The binder covers a largely hydrophobic surface on a bacterial histone deacetylase domain-containing protein, made up of a strand, the neighboring helices and the loops around them.

Target sequence: MGFCFFNHIAVAARHLVKTRGLERVAIVDWDVHHGNGTQHTFDESPNVFFCSIHQSPHYPGTGAAIERGTGAGEGTTLNVPVMAGQTDDDYLRIMQQSVGPALETFEPQFILVSAGFDAHAADPLGDMRISTAGFRQLTDLICEWAHQWCDGRCVSLLEGGYDLEATSASIGAHLEGLLAAPSG

Starting minibinder, 63 residues: HKTVDVTMVEKDGLIHITIRIRNEDTGKERVFNVTKPKDKPSPIVIAIDPDDDDKDVYIGPFQ

Every structure and binding outcome here comes from computation, not experiment. Substitutions are always in the binder, and each variant is made from and compared with the current lead, initially the starting design.

## Variant 1

Problem: What follows from arginine in place of Asp5, alanine in place of Pro43 and asparagine in place of Pro61?

Solution: Predicted affinity is about unchanged, and the starting design stays. In its loop, Ala43 meets target His8 and Leu157 as proline does, while positions 5 and 61 make no lasting contact. Binder Phe62 loses target Val11 and Ala12 without evident net cost.

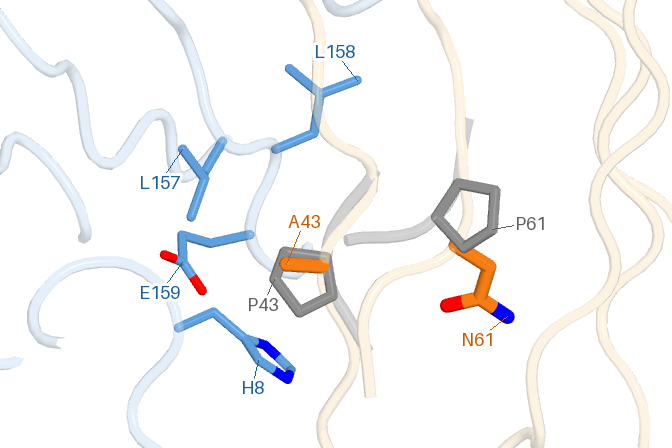
Alanine in place of Pro43 and asparagine in place of Pro61, with old side chains gray, new ones orange, and target His8, Leu157, Leu158 and Glu159 blue. Each close-up shows one of several predicted models, with close polar atoms joined by dashes; the discussion ignores those that don't recur across predictions.

## Variant 2

Problem: How does the binder fare with arginine in place of Val4 and methionine in place of Ile44?

Solution: It ranks far worse and cannot be placed reliably. In the current lead, Val4 lies against target helix residues Gly172, Leu175 and Glu176, and Ile44 pairs its backbone with target Leu158. Longer side chains, one charged, may not fit these strand positions.

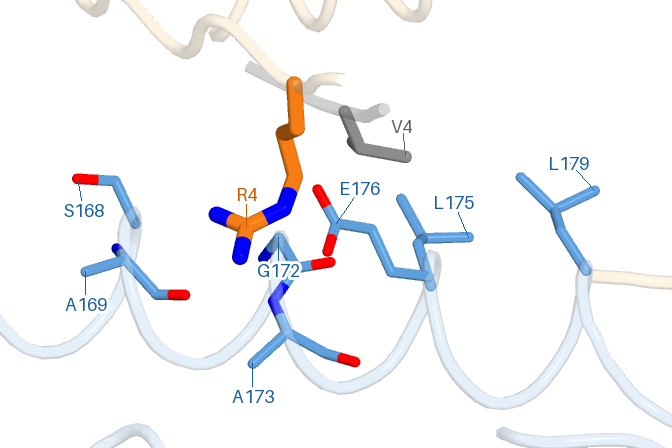
Arginine in place of Val4, overlaid on the earlier pose, with target Gly172, Leu175 and Glu176.

## Variant 3

Problem: What happens with lysine in place of Thr3, leucine in place of Val6 and tyrosine in place of Ile46?

Solution: Predicted affinity falls. Positions 3 and 6 keep their contacts, but Tyr46 gives up isoleucine's backbone bond to target Ser156 and its packing against target Leu158, Leu175 and Leu178. The binder shifts, suggesting that the ring is too bulky.

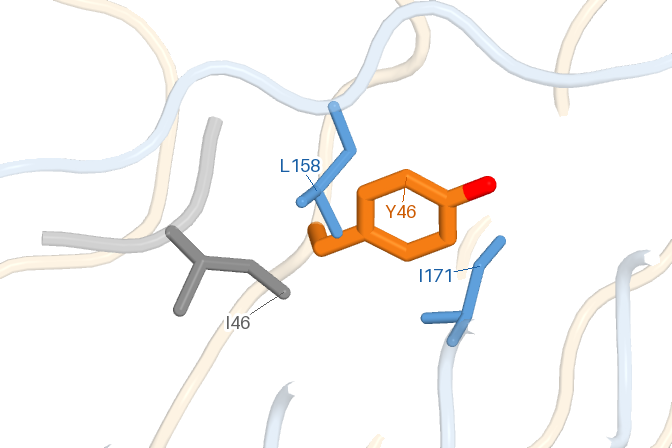
Tyrosine in place of Ile46, with the old binder overlaid on the new pose beside target Leu158 and Ile171.

## Variant 4

Problem: Where do leucine in place of Met8 and isoleucine in place of Tyr58 leave the design?

Solution: It scores below the current lead. Binder Leu8 retains target Leu164, Thr167 and Ser168, adding a backbone bond to the last, and position 58 stays off the interface. Binder Phe62 loses the same contacts as in variant 1, so the contacts offer no clear explanation.

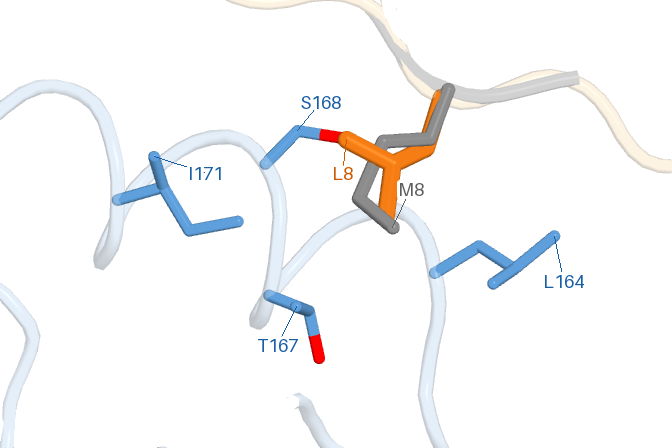
Leucine in place of Met8, with target Leu164, Thr167 and Ser168.

## Variant 5

Problem: What comes of aspartate in place of Glu10, glutamine in place of Ile46 and valine in place of Phe62?

Solution: This is expected to be a weaker binder. The pose moves, Gln46 loses the strand pairing and leucine contacts, and Val62 leaves the target helix bearing His8, Val11 and Ala12. A polar amide probably suits the leucine cluster poorly. Position 10 still only grazes target Leu164.

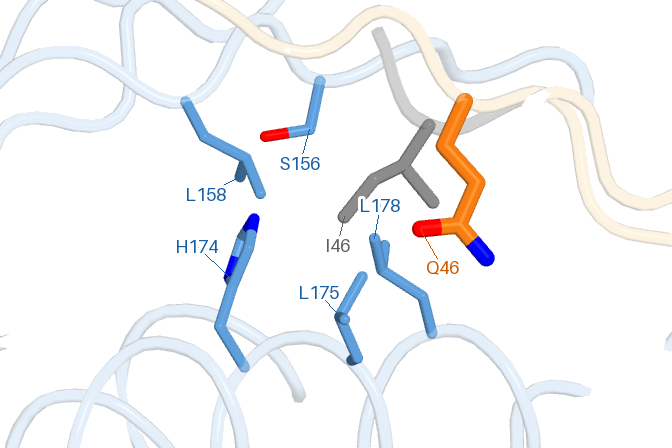
Glutamine in place of Ile46, with target Ser156, Leu158, Leu175 and Leu178.

## Variant 6

Problem: What happens with alanine in place of Pro43 and asparagine in place of Asp54?

Solution: Predicted affinity rises sharply, and this becomes the current lead. Ala43 keeps target His8 but releases target Leu157, while binder Ser42 gains a hydrogen bond to the backbone of target Leu158. Position 54 has no persistent contact either way. Removing proline may let the loop adjust, but variant 1 also carries Ala43 without a gain, so neither substitution earns sole credit.

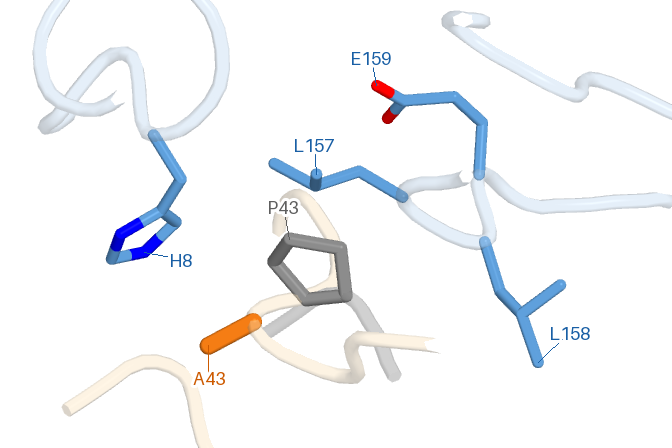
Alanine in place of Pro43, with target His8, Leu157 and Leu158.

## Variant 7

Problem: How do leucine in place of Glu10 and methionine in place of Ala43 affect the ranking?

Solution: The variant ranks far worse. Leu10 remains peripheral. Met43 reaches target Leu157, but binder Ser42 loses its hydrogen bond, and binder Val45 and Ile48 lose packing. The longer side chain may displace the loop and adjoining strand.

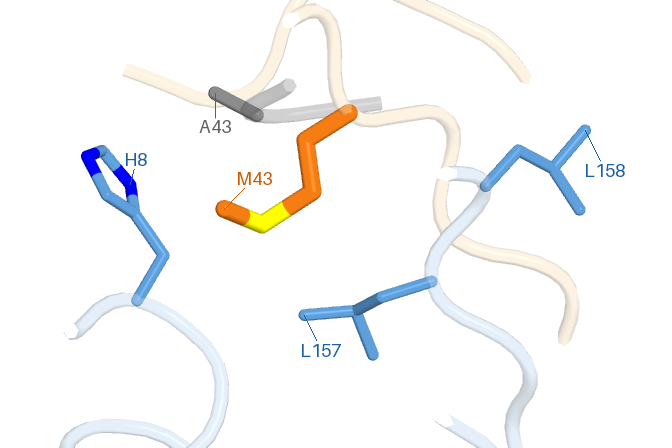
Methionine in place of Ala43, with target His8, Leu157 and Leu158.

## Variant 8

Problem: What follows from valine in place of Ile48, tyrosine in place of Asp51 and arginine in place of Lys55?

Solution: The variant scores above the current lead and replaces it. Lys55 hydrogen-bonds to the target backbone at Ala181, whereas Arg55 also bonds at Leu178 and Leu179. Its guanidinium group plausibly suits the carbonyls exposed at this helix end, though its effect is not isolated. Val48 keeps target Leu178 but releases target Leu179, which binder Val57 picks up. Tyr51 only skims the surface.

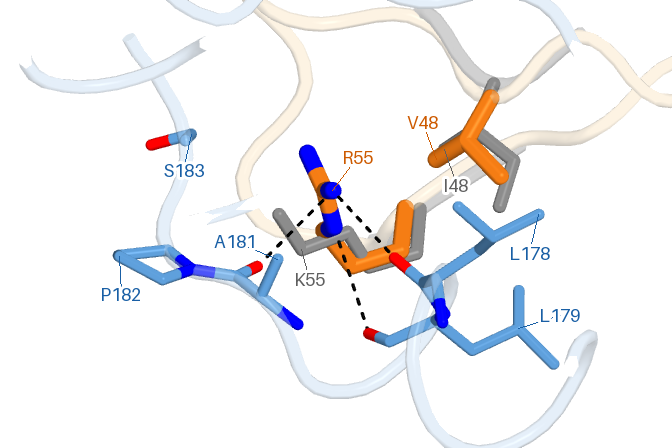
Arginine in place of Lys55 and valine in place of Ile48, with target Leu178, Leu179 and Ala181.

## Variant 9

Problem: What results from threonine in place of Val6, phenylalanine in place of Pro41 and phenylalanine in place of Tyr51?

Solution: Predicted affinity is lower. Phe51 settles against target Asp151, Arg153 and Gly184, but Phe41 makes little contact and binder Ser42 loses its hydrogen bond. Thr6 keeps target Ser168 and Ile171, though its hydroxyl may be costly to bury.

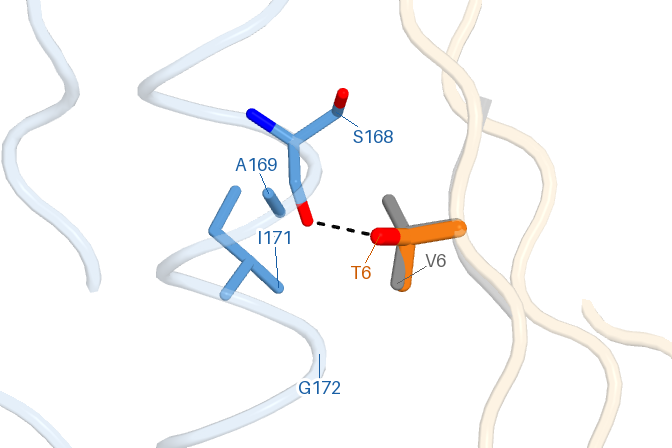
Threonine in place of Val6, with target Ser168 and Ile171.

## Variant 10

Problem: How does the design respond to glutamate in place of Ser42 and aspartate in place of Tyr51?

Solution: It scores far below the current lead. Glutamate's carboxylate cannot donate serine's hydrogen bond to target Leu158, and may be repelled by target Glu159. Position 51 stays marginal, while binder Asp53 loses its bond to target Ser183.

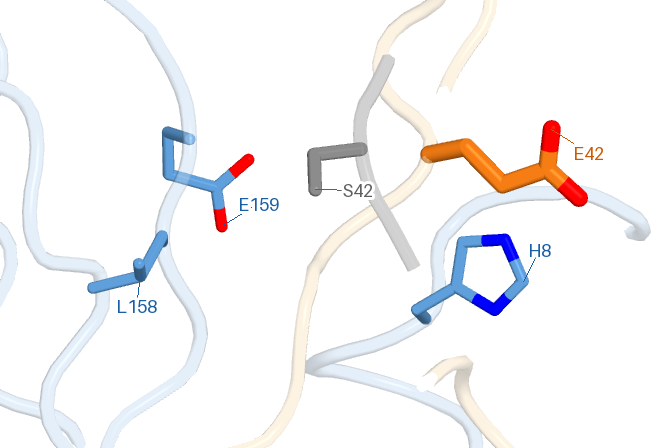
Glutamate in place of Ser42, with target His8, Leu158 and Glu159.

## Variant 11

Problem: What comes of valine in place of Ile21, histidine in place of Tyr51 and asparagine in place of Phe62?

Solution: Predicted affinity falls steeply. His51 gains a hydrogen bond to target Asp151, but the shorter Val21 largely withdraws from target Leu175 and Leu179, and Asn62 leaves target Val11 and Ala12. Binder Ser42, Pro50 and Asp53 also lose hydrogen bonds, and together the losses probably outweigh the gain.

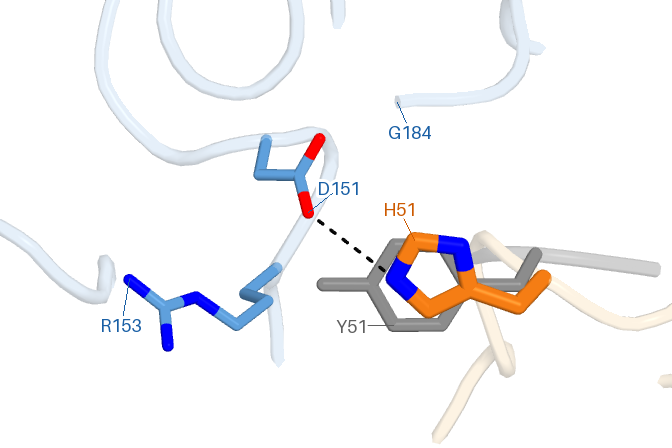
Histidine in place of Tyr51, with target Asp151, Arg153 and Gly184.

## Variant 12

Problem: Where do histidine in place of Ala43 and leucine in place of Ile59 leave the binder?

Solution: It ranks far worse. His43 trades target His8 for a hydrogen bond to target Glu159, binder Ser42 loses its bond, and Leu59 parts from target Leu175. As with methionine, bulk at position 43 may unsettle the loop.

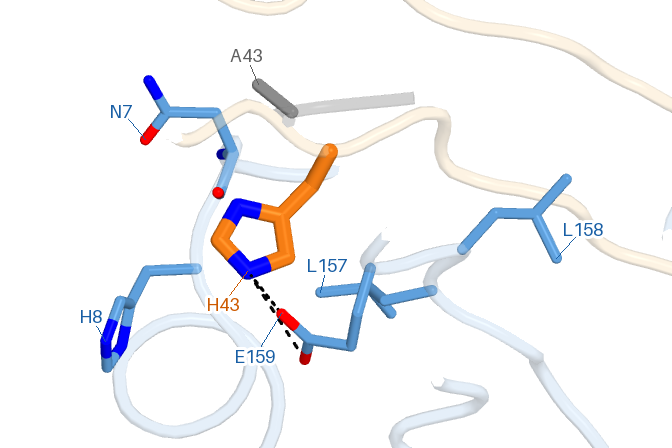
Histidine in place of Ala43, with target His8, Leu158 and Glu159.

## Variant 13

Problem: What happens with leucine in place of each of Val45, Pro50 and Phe62?

Solution: A much weaker binder is expected. Leu45 adds target Val155, and Leu62 swaps target Val11 and Ala12 for target His8. Leu50 reaches target Cys143 but forfeits proline's backbone bond to target Gly184. Binder Ile46 loses target Leu175 and Leu178, suggesting that its strand sits less snugly.

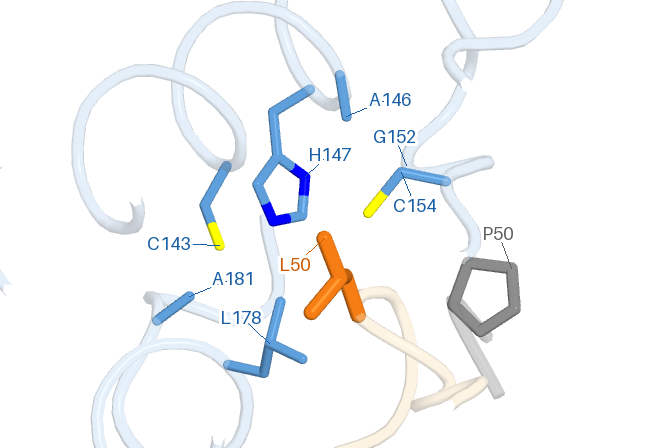
Leucine in place of Pro50, with target Cys143 and Gly152.

## Variant 14

Problem: What follows from tyrosine in place of Val4, methionine in place of Val48 and leucine in place of Asp53?

Solution: Predicted affinity is far lower, and no dependable binding arrangement emerges. Leucine cannot make aspartate's side-chain bond to target Ser183, and Met48 may crowd target Leu178. Together with variant 2, this hints that position 4 has little room against target Gly172.

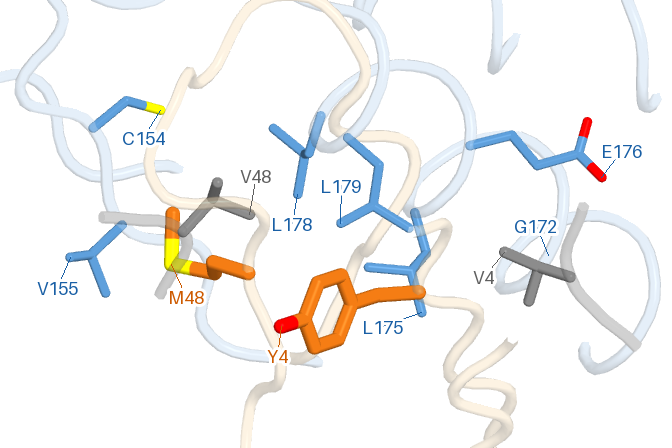
Tyrosine in place of Val4 and methionine in place of Val48, overlaid on the earlier pose, with target Gly172, Leu175 and Leu178.

## Variant 15

Problem: How does the design fare with leucine in place of Ile46 and lysine in place of Arg55?

Solution: It ranks worse. Leu46 keeps the backbone pairing and target Leu175 but loses target Leu158 and Leu178, while Lys55 has no lasting hold on the helix end. Shape and hydrogen-bond geometry seem to matter even when hydrophobicity and charge are preserved.

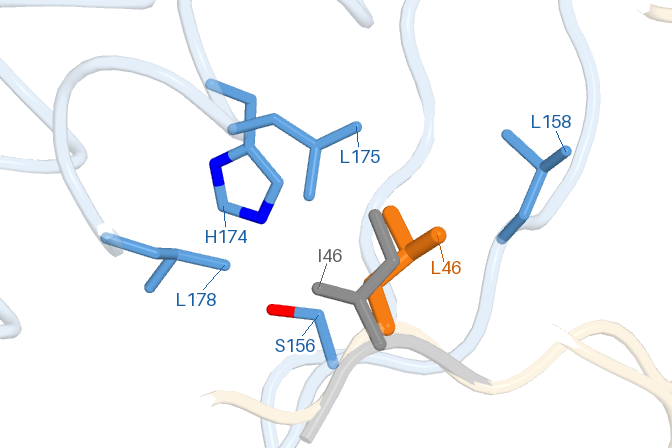
Leucine in place of Ile46, with target Ser156, Leu158, Leu175 and Leu178.

## Variant 16

Problem: What results from valine in place of Pro41, valine in place of Ile59 and glutamine in place of Phe62?

Solution: The variant scores far below the current lead. None of the new residues holds a stable contact: position 59 loses target Leu175, and position 62 loses target Val11 and Ala12. Binder Ser42 and Asp53 also lose their hydrogen bonds. Reduced hydrophobic coverage and a looser loop may both contribute.

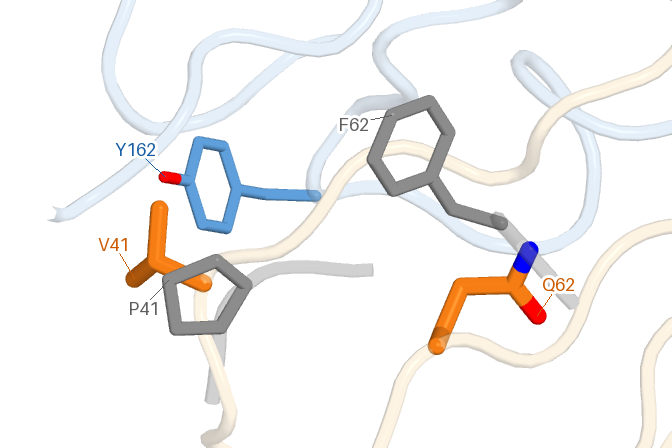
Glutamine in place of Phe62 and valine in place of Pro41, with the old binder overlaid on the new pose and target Tyr162 drawn.

## What the target favors

Variant 8 is the best design and ranks far better than the start, carrying Ala43, Val48, Tyr51, Asn54 and Arg55.

Final sequence: HKTVDVTMVEKDGLIHITIRIRNEDTGKERVFNVTKPKDKPSAIVIAVDPYDDNRDVYIGPFQ

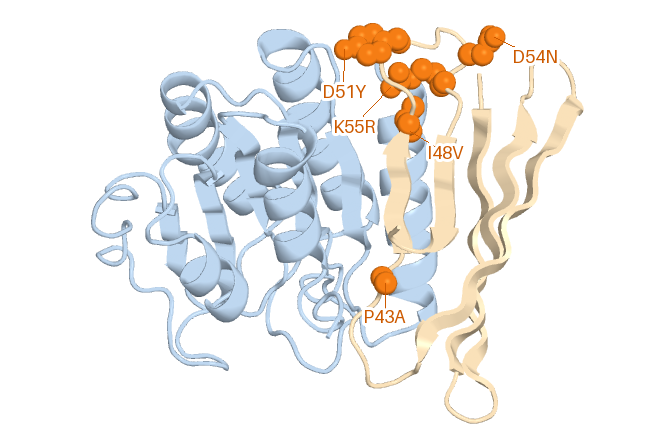
The final complex, with the target pale blue, the binder pale orange and side chains that differ from the start as orange spheres.

Because substitutions come in groups, individual preferences are inferences. The predictions favor a binder strand that pairs through Ile44 and Ile46 with target Leu158 and Ser156, with isoleucine at 46 filling the leucine cluster. Along the target helix, they favor compact valines at binder positions 4 and 6, methionine at 8 and isoleucines at 21 and 59. Around this core, they favor binder Ser42 as a hydrogen-bond donor beside a small Ala43, Pro50 and Asp53 against the target's tail, Arg55 at the helix end, and aromatic Phe62 over target Val11 and Ala12.

They disfavor bulk at binder positions 4 and 43, an acid at 42, a polar or aromatic residue at 46, and shorter or more polar side chains at the hydrophobic contacts. New peripheral contacts are not predicted to repay the loss of core packing or hydrogen bonds to the target backbone.